The starting design is a nanobody of 121 residues, set against an ankyrin repeat domain-containing protein from Actinomycetes. Every structure and outcome here is a computational prediction, and none comes from an assay.

Target sequence: MTNTDIDRETLRELADEGNEVALERLADMADAAGDLGELSELLDEGCMHAGFLLTRRAVANGDLRELQQISDAGYDEAGSELNRLLEAPAGGHEGPGSDRLP

Starting nanobody: QVQLQESGGGLEQPGGSLRLSCATSGVNFNMRRIGWYRQAPGKQRELVATFRRSGSIRYADFVEGRFTISRDNAKNTVYLQMNGLRPEDTAVYYCHARFVRKGTMERYDYWGQGTQVTVSS

Predicted starting complex, target first:
């Protein structure tokens, strides 16, 4: 058993009791492991930090559908990021890919 | 308004079985968790089993396959089937639901009154 294993088990118990900081720590661990499924579960449990991490990843990957899904889960900042990306400046040559999200 | 009412607790022998029921009202599309916690005298309340919004189920490690959570959406009822009961399972069992407000992500936890489960030695 490593220190990480002990910390995760304790964090999980605290998060089950509703501890916000424990939820945020679990979200950091899920992000480090690339476990997007766990991040989505934490967001569904009300963890704003999980929403932030998922949104950051979706923006970095240009994943507009994922931004919509994060917004649909209730994290409004993802919707704001989606709109920002769809409204990218027209300073360059606009190609056919400059569509609004439906 | 969310209301949760537990029933099915009682006295049982070690190795015995009980089925707890939680009648729910006001539980809707935004509910993110619904399940069971317990609190033994002098101990902190702890998770037993819960449905997540995704439909996946989380069991505490101490359950060790002895308990099964289920629900009947037509009856708005959540169940906990408890088999292989041990004296250490003696506790008040609470139905729990979590609502998360979209936008703010504010969490609201709702608790029933509890039902006593006692497993005699």
């Amino acid at each position: 058993m490593t220190n990480t294993d002990i910390d995760r088990e304790t964090l999980r118990e605290l998060a089950d009791e509703g501890n916000e900081v424990a939820l945020e720590r679990l979200a950091d661990m899920a992000d480090a492991a690339g476990d997007l499924g766990e991040l989505s579960e934490l967001l569904d449990e009300g963890c704003m930090h999980a929403g932030f991490l998922l949104t950051r990843r979706a923006v970095a990957n240009g994943d507009l559908r994922e931004l919509q899904q994060i917004s649909d889960a209730g994290y409004d900042e993802a919707g704001s990021e989606l709109n920002r990306l769809l409204e990218a400046p027209a300073g360059g040559h606009e190609g056919p890919g400059s569509d609004r999200l439906p | 308004q969310v209301q949760l009412q537990e029933s099915g607790g009682g006295l049982e022998q070690p190795g015995g079985s009980l089925r707890l029921s939680c009648a729910t009202s006001g539980v809707n599309f935004n509910m993110r968790r619904i399940g069971w916690y317990r609190q033994a005298p002098g101990k902190q309340r702890e998770l037993v089993a819960t449905f997540r919004r995704s439909g996946s189920i989380r069991y505490a490690d101490f359950v060790e396959g002895r308990f099964t959570i289920s629900r009947d959406n037509a009856k708005n009822t959540v169940y906990l089937q408890m088999n292989g009961l041990r004296p250490e399972d003696t506790a008040v069992y609470y139905c729990h639901a979590r609502f998360v407000r979209k936008g703010t992500m504010e969490r609201y936890d709702y608790w029933g009154q509890g039902t006593q489960v006692t497993v005699s030695s």

Numbering is sequential along each chain rather than by an antibody scheme. The nanobody presents arginines from all three CDR loops to an acidic face that includes target Asp16, Glu41, Asp44 and Glu45. Its CDR3 also lies across the target loops at Gly46 and Gly74, while framework Tyr37 and Leu47 rest on target Asp16. Each step mutates the incumbent, the best nanobody so far, and is judged against it.

Problem. What does Arg32Glu+Ser54Lys+Arg58Trp do? Binder Arg32 hydrogen-bonds to the backbone of target Asp44 and Ala73, and Ser54 to target Glu41. Arg58 forms a salt bridge with target Asp16 but lies against the like-charged target Arg12.

Solution. The combination is predicted to be severely damaging, and no reliable pose emerges. Placing a glutamate beside an acidic patch and removing a salt bridge could both hurt, but the blame cannot be divided.

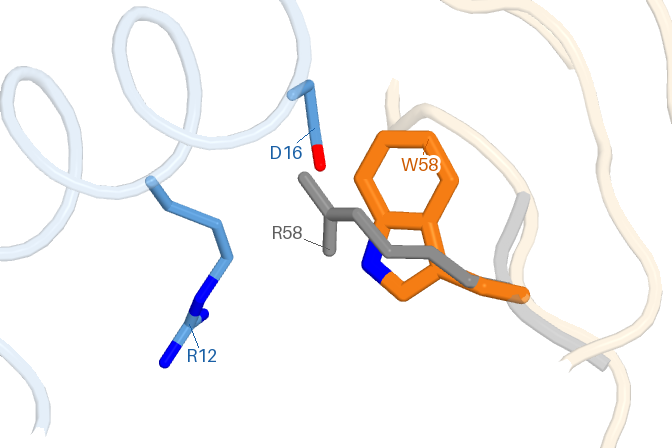
Arg58Trp near target Arg12 and Asp16, laid onto the earlier pose, with the old side chain gray, the new one orange and target residues blue. These views use one predicted model apiece and draw its polar contacts as dashes; only those that persist from model to model count as bonds in the text.

Problem. How does Arg53Lys+Ser54Phe+Arg58Ile fare? Binder Arg53 pairs with target Asp44, while Ser54 and Arg58 hold target Glu41 and Asp16.

Solution. Heavy damage is predicted, and the nanobody finds no convincing placement. Lysine keeps its charge, but phenylalanine and isoleucine cannot replace polar bonds to carboxylates, which may explain the loss.

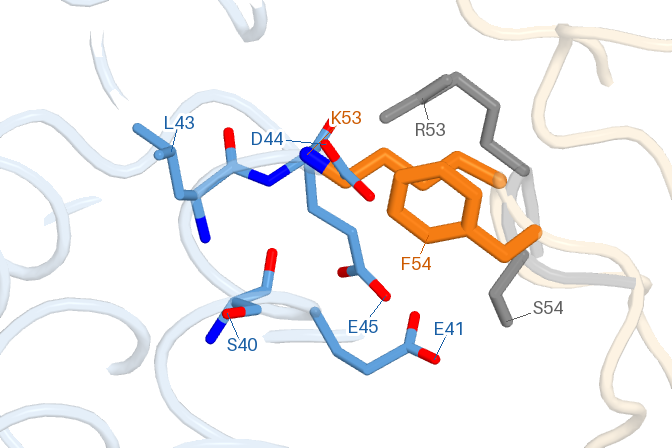
Ser54Phe and Arg53Lys near target Glu41, Asp44 and Glu45, laid onto the earlier pose.

Problem. What follows from Arg33Phe+Lys102Asn+Gly103Leu? Binder Arg33 bridges target Asp16 and Glu45. Lys102 bonds to the backbone of target Asp72, and Gly103 makes a backbone-to-backbone hydrogen bond with target Gly74.

Solution. This step is predicted to be strongly damaging, leaving the binding mode uncertain. Phenylalanine cannot form salt bridges, and leucine may restrict a turn that suits glycine, though neither is tested alone.

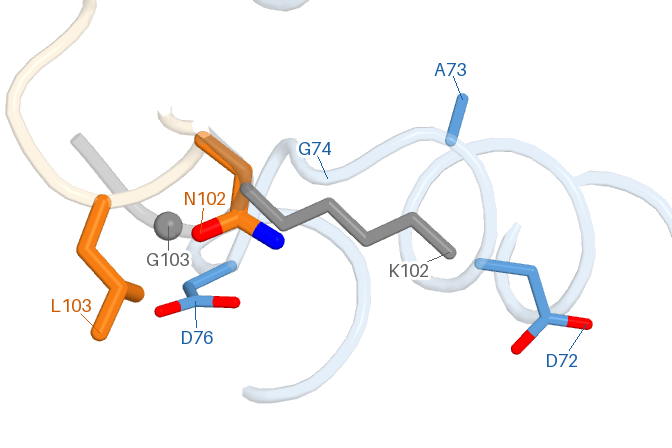
Lys102Asn and Gly103Leu near target Asp72, Gly74 and Asp76, laid onto the earlier pose.

Problem. What about Arg33Lys+Ser56Gln+Thr104Lys? Binder Arg33 spans target Asp16 and Glu45, Ser56 hydrogen-bonds to target Glu41, and Thr104 grazes target Met48.

Solution. The set is predicted to be damaging, with no dependable pose. Lysine may span two acids less well than arginine's broad guanidinium group, but either other mutation could be responsible.

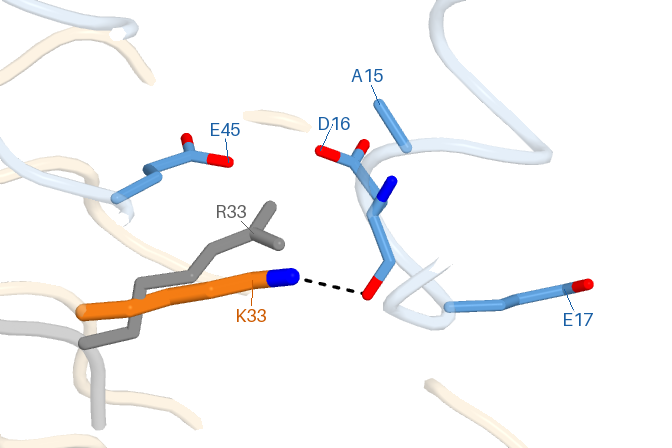
Arg33Lys near target Asp16, Glu17 and Glu45.

Problem. What does Thr104Ile do alone, given that binder Thr104 only brushes target Met48?

Solution. It is predicted to be damaging, and the complex no longer settles into a clear arrangement. So faint a contact does not explain this; perhaps threonine's hydroxyl helps shape CDR3.

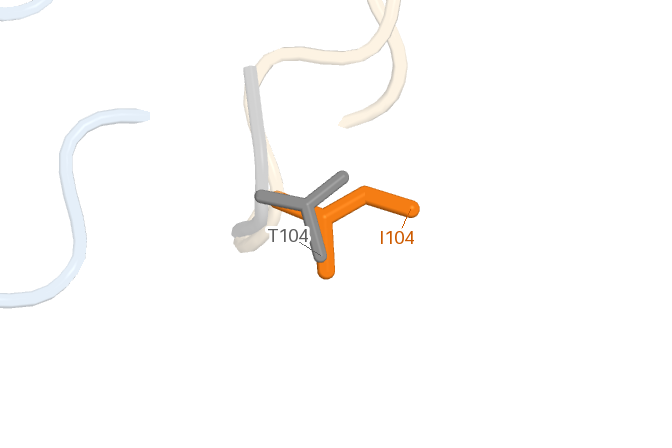
Thr104Ile, with no target residue close enough to be drawn.

Problem. Where does Phe29Ser+Val100Ile+Lys102Gln lead? Binder Phe29 has no lasting target contact, Val100 rests on target Glu45 and Gly46, and Lys102 bonds to the backbone of target Asp72 while leaning on target Gly74.

Solution. The trio is predicted to be advantageous and becomes the incumbent. Ser29 stays off the target, Ile100 touches only target Gly46, and Gln102 skims target Ser71, Asp72 and Gly74. Binder Met105 now reaches target Tyr75, while binder Arg52 draws near target Arg12. Better seating of CDR3 is possible, but the contacts offer no clear explanation.

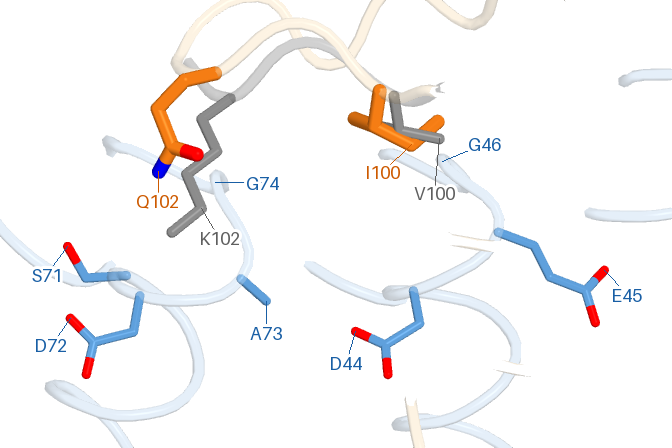
Lys102Gln and Val100Ile near target Glu45, Gly46, Asp72 and Gly74.

Problem. What is the effect of Arg32Ala? In the incumbent, binder Arg32 forms a salt bridge with target Asp44 and bonds to the backbone there and at target Ala73.

Solution. The mutation is predicted to be tolerated, with essentially no change, so the incumbent stays. Ala32 still touches target Asp44, but the pose shifts. Binder Arg53 takes over the bond to target Ala73, and binder Arg33 trades target Asp16 and Glu45 for Glu41. Neighboring arginines apparently compensate.

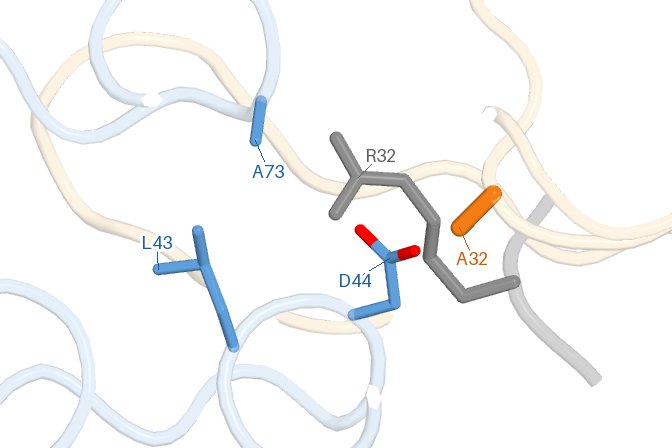
Arg32Ala near target Leu43, Asp44 and Ala73.

Problem. What happens with Ser54Asp, where the binder's hydroxyl bonds to target Glu41?

Solution. The prediction is that it is damaging. Asp54 makes no stable contact, binder Ser56 also releases target Glu41, and binder Arg33 loses target Asp16. A new bond from binder Gln102 to target Asp76 does not make up for this. Repulsion between Asp54 and the target glutamate is the likely cause.

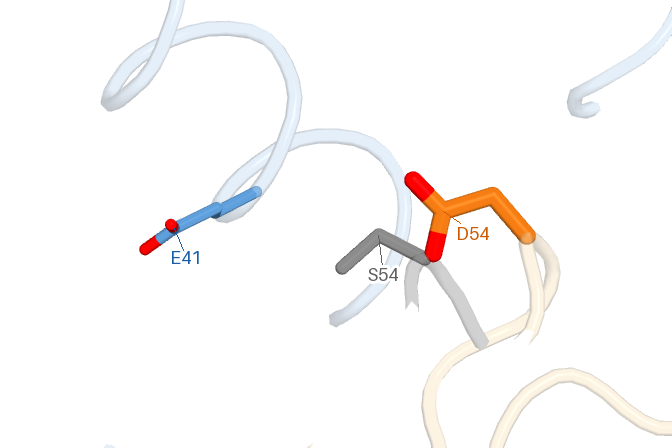
Ser54Asp near target Glu41.

Problem. How does Arg58Trp behave by itself? Binder Arg58 lies against target Arg12 and Asp16, sharing the charge of the first and pairing with the second.

Solution. Even alone it is predicted to be severely damaging, with no credible pose. The salt bridge probably outweighs the nearby repulsion, and the bulky ring may fit poorly. This mutation could account for much of the loss in the first step.

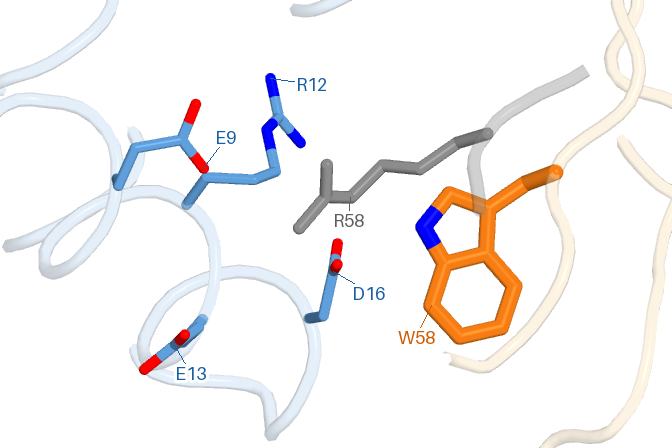
Arg58Trp near target Arg12, Glu13 and Asp16.

Problem. What comes of Arg52Asn+Arg58Asn+Thr104Ser? Binder Arg52 pairs with target Glu41 and Glu45, and Arg58 with target Asp16, both close to target Arg12. Thr104 lightly touches target Met48.

Solution. Severe damage is again predicted, and the placement is unresolved. Short, neutral asparagines cannot keep the salt bridges. No mutation is isolated, but small polar, aliphatic and aromatic replacements for Arg58 have now all appeared in much poorer designs.

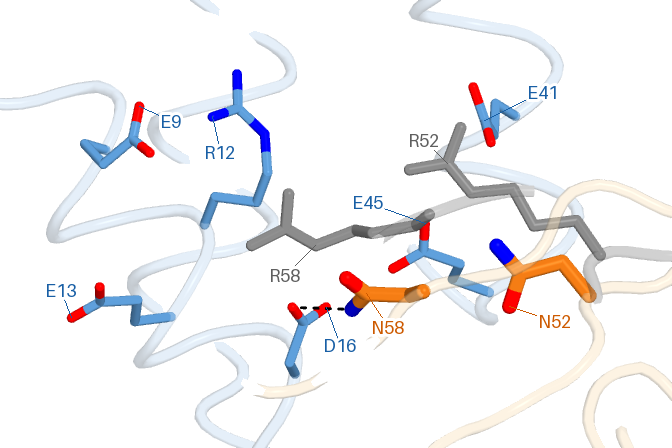
Arg52Asn and Arg58Asn near target Arg12, Asp16, Glu41 and Glu45.

Problem. What does Ser54Asp+Gln102Gly+Met105Tyr bring? Binder Ser54 bonds to target Glu41, and Gln102 skims the target around Gly74. Met105 nestles among target Leu43, Gly46, Met48, Gly74 and Tyr75.

Solution. Together they are predicted to be highly damaging, and no trustworthy pose remains. Ser54Asp alone costs less, so the CDR3 mutations probably add harm. A rigid tyrosine ring may not fit where flexible methionine does.

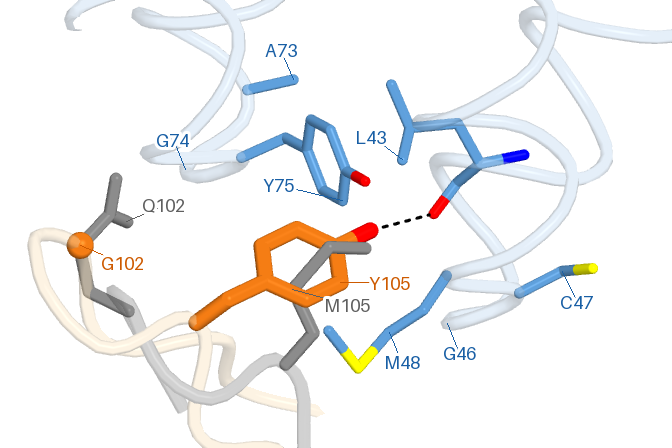
Met105Tyr and Gln102Gly near target Leu43, Met48, Gly74 and Tyr75.

Problem. What if Ile100Val restores the original residue where binder Ile100 sits on target Gly46?

Solution. The reversal is predicted to be advantageous and gives a new incumbent, which retains Ser29 and Gln102. Val100 keeps the contact with target Gly46, and binder Gln102 settles onto target Gly74. The smaller side chain may let CDR3 lie closer. The earlier gain therefore seems to come from Phe29Ser, Lys102Gln or both, in spite of the isoleucine.

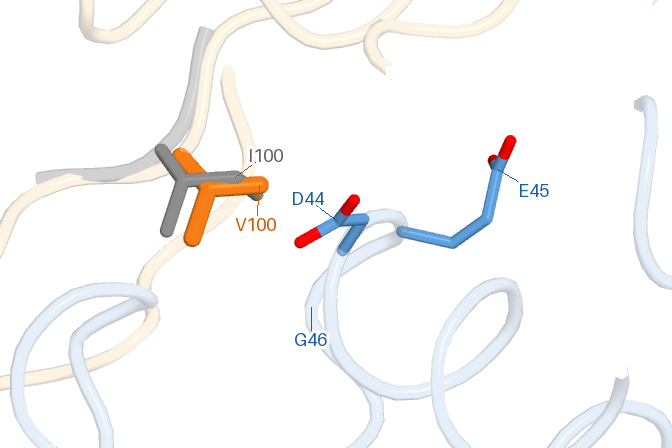
Ile100Val near target Asp44, Glu45 and Gly46.

Problem. How does Val100Leu compare at the same contact with target Gly46?

Solution. Leucine is predicted to be strongly damaging. It reaches target Asp44 as well as Gly46, and binder Arg32 exchanges its backbone bond to that aspartate for a salt bridge. Binder Gln102 lifts off target Gly74, and binder Arg98 loses its bond to the backbone of target Asp16. The site seems to prefer a compact, beta-branched side chain: valine first, then isoleucine, with leucine well behind.

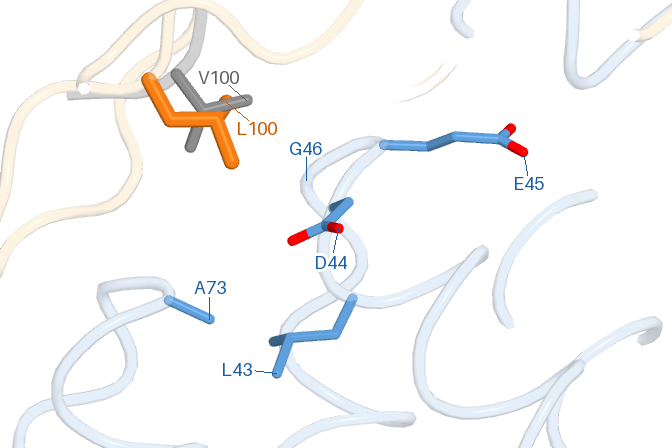
Val100Leu near target Asp44, Glu45 and Gly46.

Problem. What does Arg52His do? In this incumbent, binder Arg52 sits near the like-charged target Arg12 and has no steady salt bridge.

Solution. Histidine is predicted to be damaging. It lies against target Glu41 and Glu45 but forms a salt bridge with neither. A short, mostly neutral ring is probably a poor partner for these acids, even if it eases the repulsion.

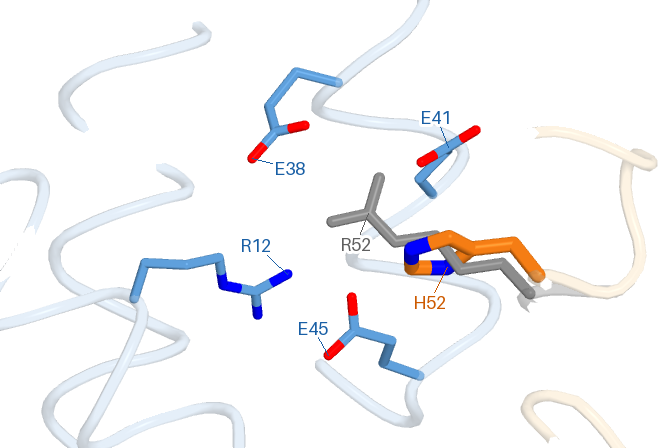
Arg52His near target Arg12, Glu41 and Glu45.

Problem. What results from Ser29Phe+Gln102Gly+Tyr108Glu? Binder Ser29 and Tyr108 make no persistent target contact, while Gln102 bonds to the backbone of target Ser71 and rests on target Gly74.

Solution. The step is predicted to be very damaging. Gly102 only grazes target Gly74, Phe29 and Glu108 stay off the target, and binder Arg98 lets go of target Asp16. Losing the glutamine's grip is a plausible cause, though the other mutations may alter loop shape or overall charge.

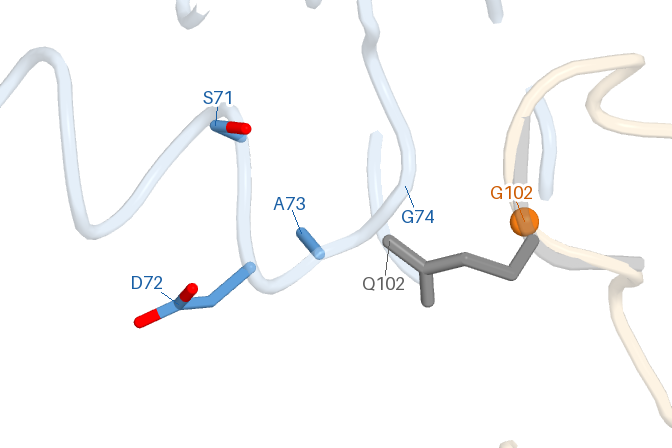
Gln102Gly near target Ser71, Asp72 and Gly74.

Problem. How does Met31Leu+Arg52Lys+Arg98Val turn out? Binder Met31 has no regular target contact, Arg52 lies near target Arg12, and Arg98 bonds to the backbone of target Asp16.

Solution. This combination is predicted to be advantageous and replaces the incumbent. Leu31 and Val98 stay clear of the target, while Lys52 forms a salt bridge with target Glu41 and escapes target Arg12. Binder Arg33 gives up target Asp16 for Glu41, and binder Ser54 loses its bond to that glutamate. Lysine may supply the charge histidine lacks with less repulsion than arginine, but the credit belongs to the set.

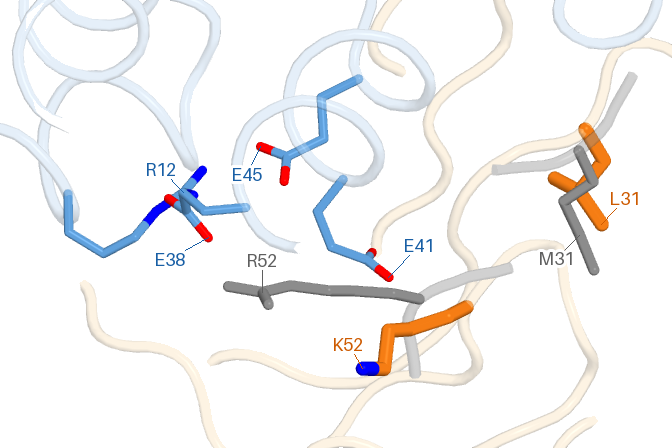
Arg52Lys and Met31Leu, shown with target Arg12, Glu38, Glu41 and Glu45.

That design is the best overall. It carries Phe29Ser+Met31Leu+Arg52Lys+Arg98Val+Lys102Gln and is predicted to bind far better than the start, through a confidently modelled interface.

Final nanobody: QVQLQESGGGLEQPGGSLRLSCATSGVNSNLRRIGWYRQAPGKQRELVATFKRSGSIRYADFVEGRFTISRDNAKNTVYLQMNGLRPEDTAVYYCHAVFVRQGTMERYDYWGQGTQVTVSS

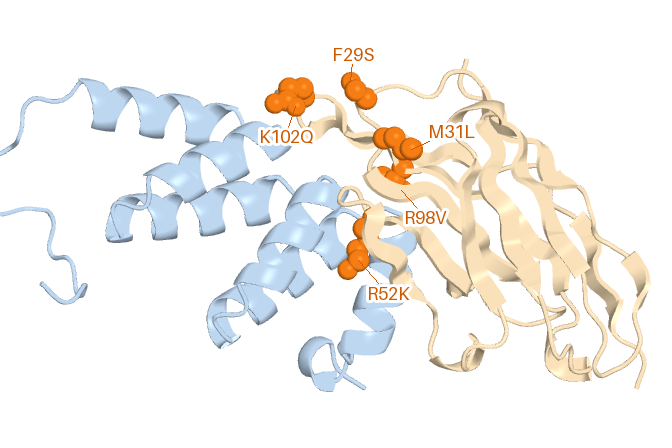
The whole final complex, with the target pale blue, the binder pale orange and side chains that differ from the start as orange spheres.

What, then, does this target want? The predictions favor positive side chains along its acidic face: binder Arg58 at target Asp16, Arg33 at target Glu41 and Glu45, Lys52 at target Glu41, and Arg53 at target Asp44. Binder Arg32 also holds target Asp44, although alanine is tolerated there. Framework Arg45 and Trp111 add contacts with target Glu17.

Against the target's glycine-bearing loops, the predictions favor a close fit from CDR3: compact Val100 on target Gly46, Gln102 and Gly103 bonding to the target backbone, and flexible Met105 among target Leu43, Met48 and Tyr75. Binder Arg107 adds bonds to the backbone of target Asp16 and Glu45. The predictions argue against replacing binder Arg58 with a neutral residue, and against an acid at 54, histidine at 52, anything larger than valine at 100, or isoleucine at 104.